The target is a DUF4259 domain-containing protein from Moraxellaceae, and its sequence is: MGAWGTGIFEDDTALDAMEEAMDSTVQDFLQQVLMTADDEEYLEYDRAHQIIIAGVILDYLLNGTVYEQNDETFAQWLDQQSRDSVDQFKPAVLAGLKVVLSDQSELNELWQENSMEYPNWRANVEGMIARLED
The binder is a small three-helix protein, and its starting sequence is: SMAARIKAAFRVAQRKYERNEHLEEAKRLLQQGVELAAPLSPPLTLRNKSLLRKVKRQIAENEAAQ

Co-folded model of the target and the binder:
């Protein structure tokens, strides 16, 4: 399916990344997303969504931010996660989120083709960055 | 529903891509998915467009390897 709205969870690939996180611990998921990382020159669609979900997790665990329309199962999983050493991932996740919004990001490129919806999608990710930079 | 059809065809194409098999059919399915999704909701095309790029690249790489 792809995206049916501009919300963080209104994309099938975002839901796939959320499910991947729930199959592990937050620590293991964050390590995997950030360590298997970078196509050094281009951020692929699936990877961008993994980074966005990492941002959702951090924004909840560090800031208490609840993203609307979260799966109740995901919220329960988040509440069970250890906060130990989670803050160490913040600089890398922030850097990744900024790449998600760059010209090196497939997800950003594809959303830009949707000029009516792009500002809303972009604002969601910018809001996440702003909260995590706080 | 049309959205469900687009999703099912995407998964078929995804499996073909993962196996590096029947890539021209995967390409056709993804192109059709883009065409069907665009008038419904342009964001529905994003996932198909992403995989379509990968499929086209793999076809070119396979041809170069002959």
């Amino acid at each position: 399916m792809g995206a049916w709205g501009t919300g963080i969870f209104e994309d099938d690939t975002a839901l796939d990344a959320m499910e991947e996180a729930m199959d592990s611990t937050v620590q293991d998921f964050l390590q995997q997303v950030l360590m298997t990382a970078d196509d050094e020159e281009y951020l692929e669609y699936d990877r961008a969504h993994q980074i966005i979900i990492a941002g959702v997790i951090l924004d909840y665990l560090l800031n208490g931010t609840v993203y609307e329309q979260n799966d109740e199962t995901f919220a329960q999983w988040l509440d069970q996660q250890s906060r130990d050493s989670v803050d160490q991932f913040k600089p890398a996740v922030l850097a990744g989120l900024k790449v998600v919004l760059s010209d090196q990001s497939e997800l950003n490129e594809l959303w830009q083709e949707n000029s009516m919806e792009y500002p809303n999608w972009r604002a969601n990710v910018e809001g996440m960055i702003a909260r995590l930079e706080d | 529903s049309m959205a469900a059809r687009i999703k099912a065809a995407f998964r078929v194409a995804q499996r073909k891509y993962e196996r590096n098999e029947h890539l021209e059919e995967a390409k056709r399915l993804l192109q059709q998915g883009v065409e069907l999704a665009a008038p419904l909701s342009p964001p529905l095309t994003l996932r198909n467009k992403s995989l379509l790029r990968k499929v086209k690249r793999q076809i070119a790489e396979n041809e170069a390897a002959q």
Every structure and outcome below is computed by a structure prediction model, and none has been checked at the bench.

What does the Ala8Glu/Pro42Ile/Arg53Met mutant do to binding, compared with the starting design, which is the first incumbent?

Result: It is predicted to strengthen binding by a large margin, so all three swaps carry forward. Binder Pro42, in helix 3, only grazes target Asn114; Ile42 packs against target Trp4, Trp111, Asn114 and Glu117. Glu8, in helix 1, has no steady contact, as Ala8 had none. Met53, in helix 3, loses Arg53's hydrogen bond to target Tyr42 and its salt bridges to Glu106 and Glu109. The binder also shifts on the target. The larger greasy side chain at 42 probably helps, but the three swaps arrive together and none can take sole credit.

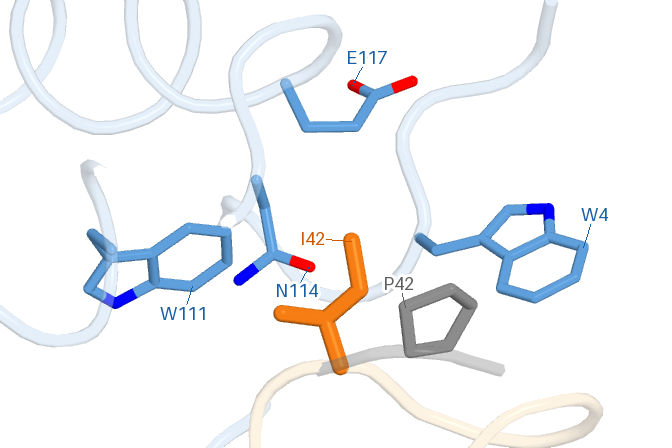
Close-up of Pro42Ile, with the old side chain in gray, the new one in orange and target residues Trp4, Trp111, Asn114 and Glu117 in blue. These views use one predicted model apiece and draw its polar contacts as dashes; the description keeps to bonds found in a majority of the models.

Does the Leu40Ile/Met53Arg mutant enhance binding of the binder to the target, relative to the new incumbent?

Result: Yes, it is predicted to enhance binding, and both swaps carry forward. Met53 has no steady contact, while Arg53 restores the hydrogen bond to target Tyr42 and the salt bridges to Glu106 and Glu109, and packs on Glu106. Position 40, in the loop before helix 3, touches nothing steadily before or after. A positive charge facing two acidic residues is the likelier source of the gain, though the pair is not tested separately.

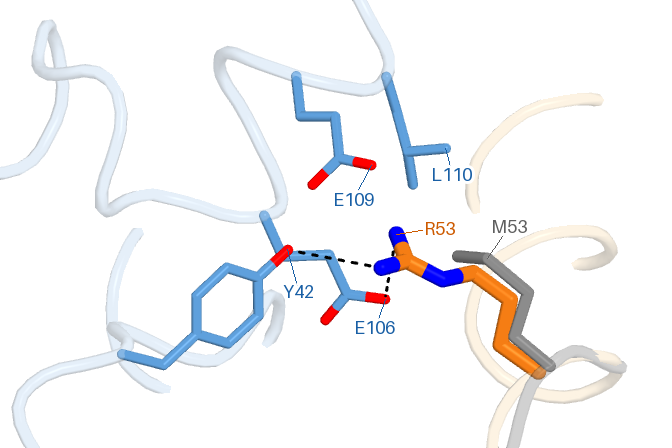
Close-up of Met53Arg, with target residues Tyr42, Glu106, Glu109 and Leu110.

With Pro43Tyr/Leu46Tyr, both in helix 3, is binding to the target tightened or loosened?

Result: Loosened, by the look of the prediction, and by a lot; the incumbent stays. Its Pro43 packs on target Gly5, Glu10 and Asp11, and its Leu46 on Tyr45, Leu110 and Trp111. The mutant has no reliably predicted position on the target, so its new contacts can't be read. Two bulky aromatic rings may be too large for these sites, but the model doesn't show which swap does the harm.

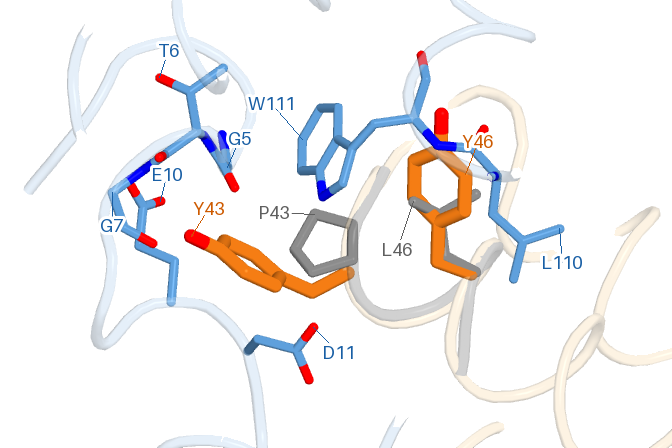
Close-up of Pro43Tyr and Leu46Tyr, laid onto the earlier design's pose, with target residues including Gly5, Glu10, Asp11, Leu110 and Trp111.

Would it be possible for you to tell me how binding shifts, if at all, with the Lys7Asp/Ile42Val/Arg47Met mutant of this binder?

Result: It is predicted to shift sharply downward, and the incumbent stays. In helix 1, Lys7 forms a salt bridge with target Asp12; Asp7 puts a like charge near it instead. In helix 3, Arg47 gives up salt bridges to target Asp12 and Asp16 and a hydrogen bond to Thr13, and Met47 only packs on Asp11, Asp12 and Tyr45. Val42 keeps Trp111 but loses Trp4, Asn114 and Glu117. The binder also shifts. Removing two positive charges beside an acidic patch is a plausible cause, with the shares unresolved.

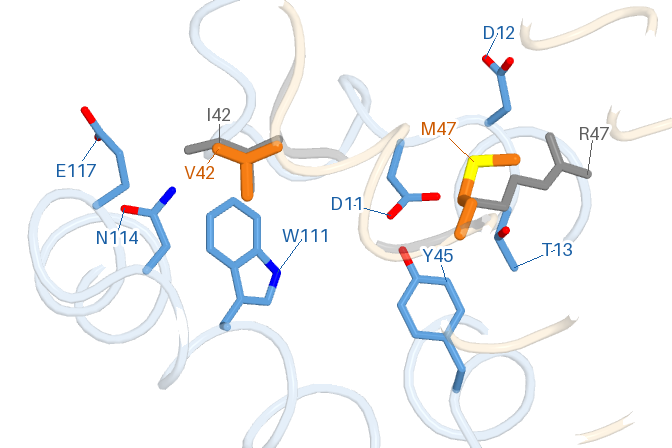
Close-up of Arg47Met and Ile42Val, with target residues Asp11, Asp12, Thr13, Tyr45, Trp111, Asn114 and Glu117.

Hypothetically, would Lys7Arg/Ile42Val/Arg53Gln make this binder worse at binding the target or better?

Result: Worse, the model predicts, so the incumbent stays. Arg7 keeps the salt bridge to target Asp12 and packs on it too. Val42 again keeps only Trp111 among the target residues Ile42 packs on. Gln53 merely brushes Glu106 and Leu110, where Arg53 has its salt bridges to Glu106 and Glu109 and its hydrogen bond to Tyr42. The lost charge at 53 and the smaller side chain at 42 both fit the decline, and this mutant cannot separate them.

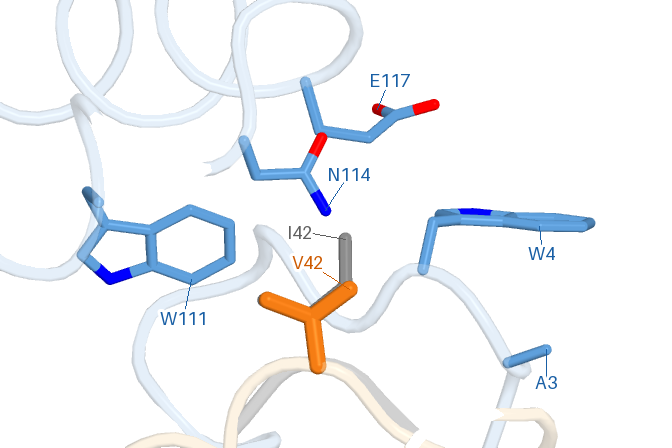
Close-up of Ile42Val, with target residues Ala3, Trp4, Trp111, Asn114 and Glu117.

What does Arg47Glu/Arg53Leu, a pair of swaps in helix 3, do to binding?

Result: It is predicted to weaken binding greatly, and the incumbent stays. Arg47 faces target Asp12 and Asp16, and Arg53 faces Glu106 and Glu109. The mutant has no trustworthy placement, so no new contacts can be described. The likely trouble is charge: Glu47 would bring a negative group towards acidic residues, and Leu53 cannot form a salt bridge at all.

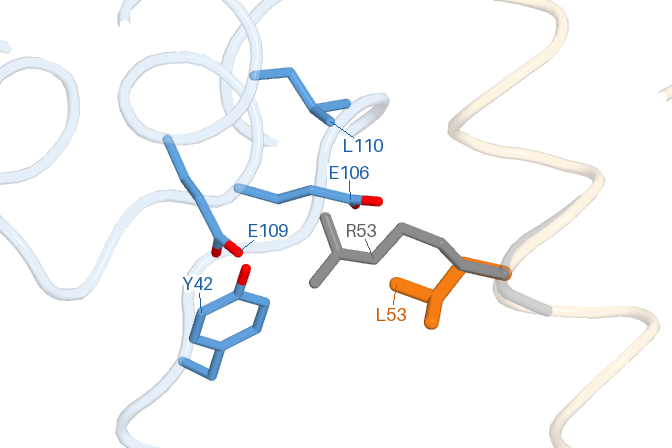
Close-up of Arg53Leu, laid onto the earlier design's pose, with target residues Tyr42, Glu106, Glu109 and Leu110.

Does the Ile42Leu/Arg53Lys mutant enhance binding of the binder to the target?

Result: No, it is predicted to reduce binding, and the incumbent stays. Leu42 still packs on target Trp111, Asn114 and Glu117 but loses Trp4. Lys53 keeps the hydrogen bond to Tyr42 and the salt bridge to Glu106, but loses the salt bridge to Glu109. Binder Arg47 gains packing on Tyr45, which doesn't rescue the design. Both swaps are conservative, so keeping the greasy character or the charge alone seems not to be enough here.

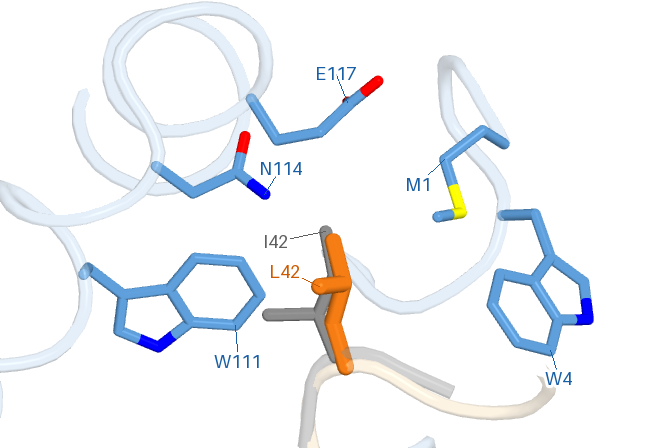
Close-up of Ile42Leu, with target residues Met1, Trp4, Trp111, Asn114 and Glu117.

With Lys16Arg/Gln32Ile, is binding to the target tightened or loosened?

Result: Seemingly neither; the prediction is about level, and the incumbent stays. Position 16 is in helix 1 and position 32 in helix 2, and neither has a steady target contact before or after. Lys16Arg also keeps its positive charge. With no contact made or lost, a flat outcome is unsurprising.

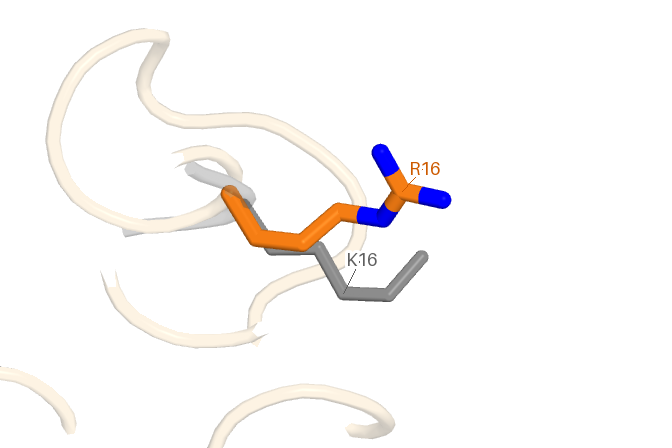
Close-up of Lys16Arg, with no target residue close enough to be drawn.

Would it be possible for you to tell me how binding shifts, if at all, with the Ile40Val/Leu46Tyr mutant of this binder?

Result: It is predicted to shift downward by a wide margin, and the incumbent stays. On paper Tyr46 looks good: it keeps Leu46's packing on target Tyr45, Leu110 and Trp111, and its side chain adds a hydrogen bond to the backbone of Leu110. Meanwhile binder Arg53 loses its salt bridge to Glu109, though it gains packing on Tyr42. Position 40 has no steady contact either way. A larger, more polar side chain may suit this greasy site poorly, but the contact list alone doesn't account for so big a drop.

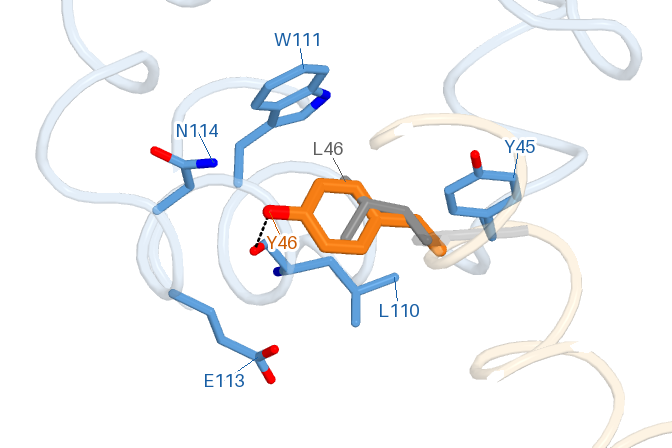
Close-up of Leu46Tyr, with target residues Tyr45, Leu110, Trp111, Glu113 and Asn114.

Hypothetically, would Arg47Tyr/Ser50Ile/Arg53Val, all in helix 3, make this binder worse at binding the target or better?

Result: Far worse, according to the prediction, so the incumbent stays. Its Arg47 and Arg53 bridge to acidic target residues, and its Ser50 packs on Tyr45 and hydrogen-bonds to Glu106. The mutant gets no dependable placement, so its contacts are unknown. All three swaps remove polar or charged groups from a stretch facing acids, which probably matters, though no single one can be blamed.

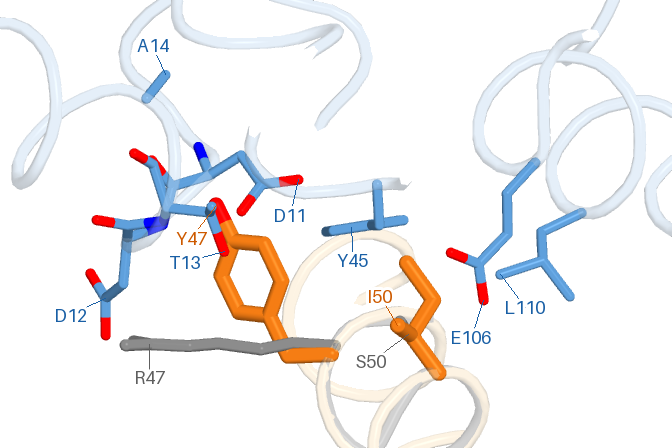
Close-up of Arg47Tyr and Ser50Ile, laid onto the earlier design's pose, with target residues including Asp12, Thr13, Tyr45, Glu106 and Leu110.

What does the Lys7Gln/Leu46Ile mutant do to binding?

Result: Nothing notable; predicted binding holds steady, and the incumbent stays. Gln7 replaces the salt bridge to target Asp12 with a hydrogen bond and some packing. Ile46 keeps all of Leu46's partners: Tyr45, Leu110 and Trp111. Elsewhere binder Arg47 loses its salt bridge to Asp12, while Pro43 gains packing on Trp111. Gln7 is neutral yet still polar, and Ile46 is as greasy as Leu46, so both swaps look mild.

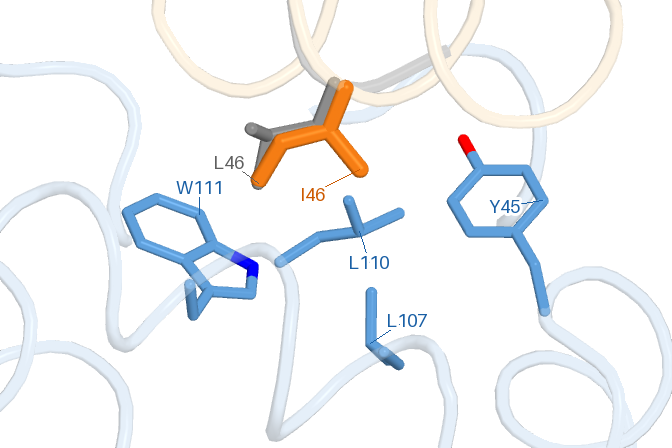
Close-up of Leu46Ile, with target residues Tyr45, Leu107, Leu110 and Trp111.

Does the Pro43His/Leu46Met mutant enhance binding of the binder to the target?

Result: No, it is predicted to reduce binding, and the incumbent stays. Yet the contacts look richer. The His43 side chain hydrogen-bonds to the backbone of target Gly5, still packs on Glu10 and Asp11, and adds Trp111. Met46 keeps Leu46's partners and adds Leu107, and binder Arg47 gains Tyr45. Nothing in these contacts explains the loss, a reminder that counting contacts is not the same as predicting binding.

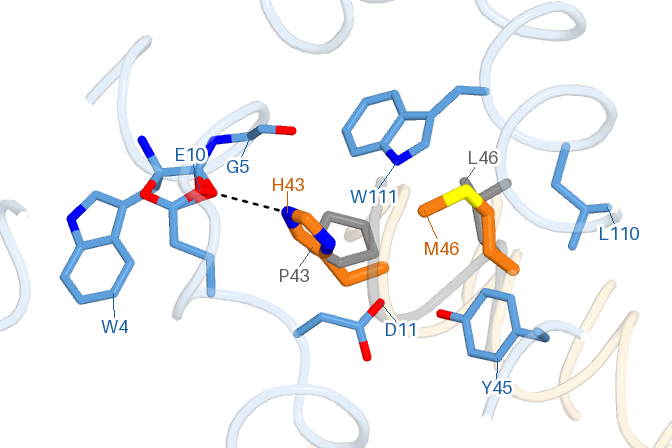
Close-up of Pro43His and Leu46Met, with target residues including Gly5, Glu10, Asp11, Leu110 and Trp111.

With Gln31Glu/Asn48Thr, is binding to the target tightened or loosened?

Result: Tightened, by the look of the prediction, and both swaps carry forward. Neither position 31, in helix 2, nor position 48, in helix 3, has a steady target contact before or after. The visible changes are at binder Arg47: its backbone now hydrogen-bonds to target Tyr45 and its side chain packs there, while its salt bridge to Asp12 is lost and the one to Asp16 remains. How the swaps bring this about, and which matters, the contacts don't say.

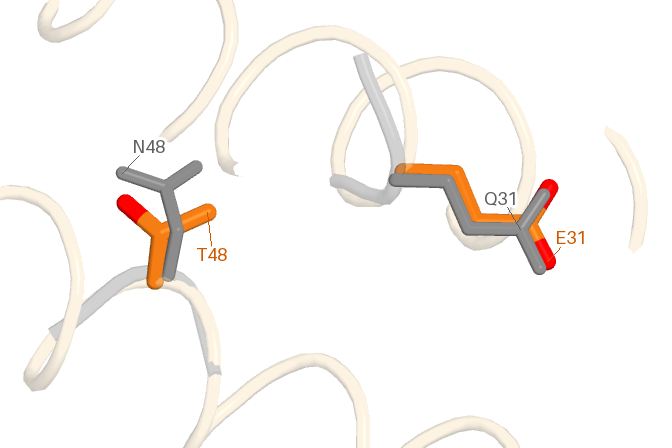
Close-up of Gln31Glu and Asn48Thr, with no target residue close enough to be drawn.

Would it be possible for you to tell me how binding shifts, if at all, with the Ile40Trp/Lys49Ala mutant of the new incumbent?

Result: It is predicted to shift far downward, and the incumbent stays. In helix 3, Lys49 packs on target Leu110 and forms a salt bridge with Glu113; Ala49 has no steady contact. In the loop, Ile40 just grazes Ala3, and Trp40 finds nothing steady. Losing a charged partner for Glu113 is a reasonable suspect, but the bulky Trp40 may contribute too.

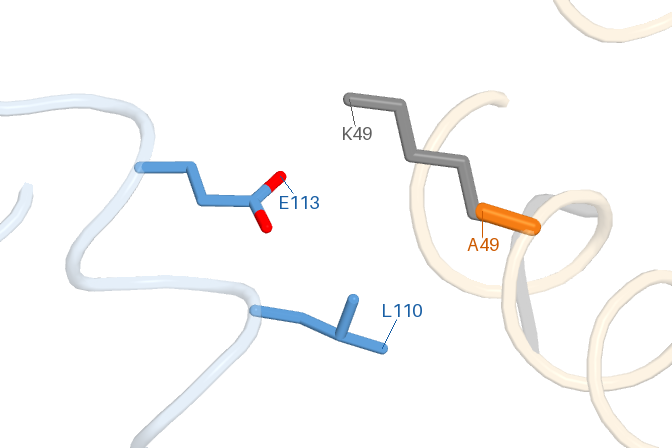
Close-up of Lys49Ala, with target residues Leu110 and Glu113.

Hypothetically, would Met2Arg/Arg28Glu make this binder worse at binding the target or better?

Result: Neither better nor worse, the model predicts, and the incumbent stays. Position 2 in helix 1 and position 28 in helix 2 both lack steady target contacts, before and after. Even changes of charge seem to matter little at these two places, at least when made together.

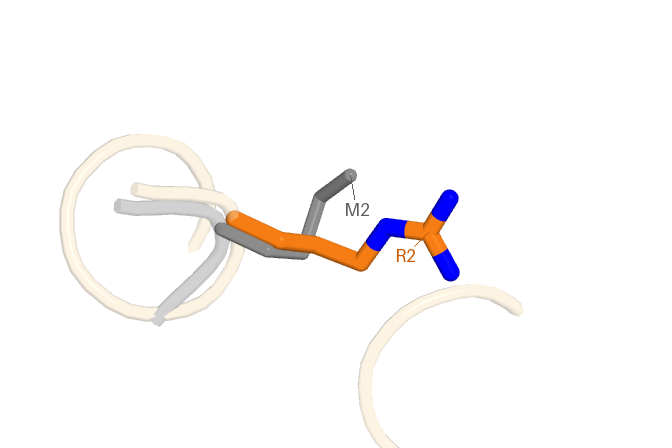
Close-up of Met2Arg, with no target residue close enough to be drawn.

What does the Ile42Met/Arg53Trp mutant, with both swaps in helix 3, do to binding?

Result: It is predicted to weaken binding severely, and the incumbent stays. Ile42 packs on target Trp111 and Glu117 in this incumbent; Met42 packs on Trp4, Trp111 and Asn114, so it hardly lacks contacts. Trp53 packs on Tyr42 and Glu106 but loses Arg53's hydrogen bond to Tyr42 and both salt bridges. An aromatic ring cannot replace a positive charge beside Glu106 and Glu109, which is probably part of the story.

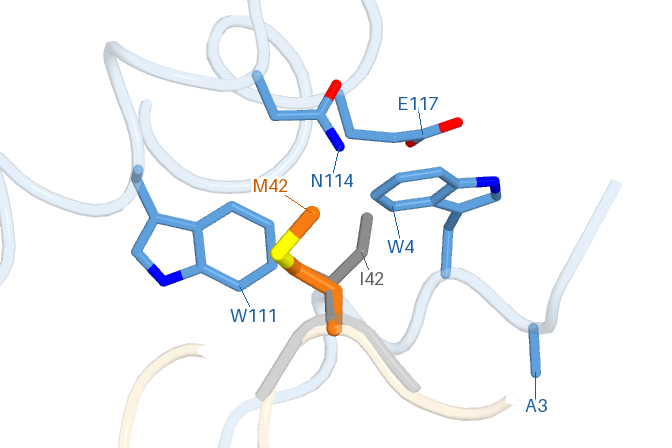
Close-up of Ile42Met, with target residues Ala3, Trp4, Trp111, Asn114 and Glu117.

Does the Pro43Gln/Leu46Met/Ser50Ala mutant enhance binding of the binder to the target?

Result: No, it is predicted to reduce binding, and the incumbent stays. The Gln43 side chain hydrogen-bonds to the backbone of target Gly5 and packs on Glu10, Asp11 and Trp111. Met46 keeps all of Leu46's partners. Ala50 still packs on Tyr45 but loses Ser50's hydrogen bond to Glu106. That lost polar contact may contribute, but the three swaps are not separated.

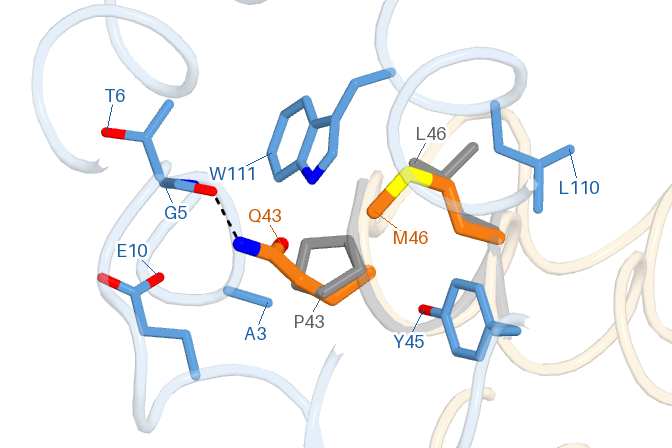
Close-up of Pro43Gln and Leu46Met, with target residues including Gly5, Glu10, Tyr45, Leu110 and Trp111.

The best design overall is therefore the Gln31Glu/Asn48Thr mutant, predicted to bind far better than the starting design. It differs from the start by Ala8Glu, Gln31Glu, Leu40Ile, Pro42Ile and Asn48Thr, with Arg53 back in place: SMAARIKEAFRVAQRKYERNEHLEEAKRLLEQGVELAAPISIPLTLRTKSLLRKVKRQIAENEAAQ

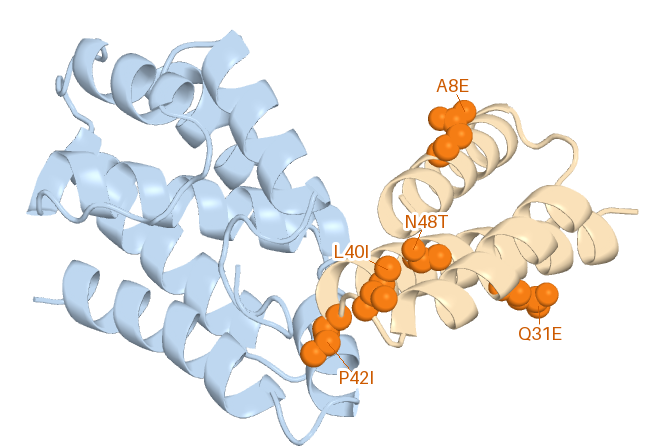
The whole final complex, with the target in pale blue, the binder in pale orange and the side chains that differ from the start as orange spheres.

What does this target want from a binder? The predictions favor a helix 3 that carries most of the interface, with positive charges facing the target's acids. Arg53 sits by Glu106 and Glu109, and every replacement tried in its presence, including Lys, comes in a losing mutant. Arg47, by Asp12, Asp16 and Tyr45, shows the same pattern with Met, Glu and Tyr. Lys49 pairs with Glu113, and its one replacement, Ala, loses alongside another swap. Ser50 offers a small polar group near Glu106, and both mutants lacking it lose.

Between these lie greasier sites. Position 42 favors Ile by Trp111 and Glu117; Val, Leu and Met all appear in losing mutants, always with partners. Position 46 favors Leu, seems to tolerate Ile, and does badly in both mutants with Tyr. Pro43 is best left alone on present evidence, although each replacement comes with a change at 46. In helix 1, position 7 wants a partner for Asp12: Lys serves, Gln seems tolerated, and Asp is best avoided.

Most of these swaps are tested in company, so the lessons are leanings, not proofs. Avoid negative charge near the acidic patches, and don't trust extra contacts alone. Positions away from the target are often neutral, yet Gln31Glu/Asn48Thr shows that they can still shift the prediction.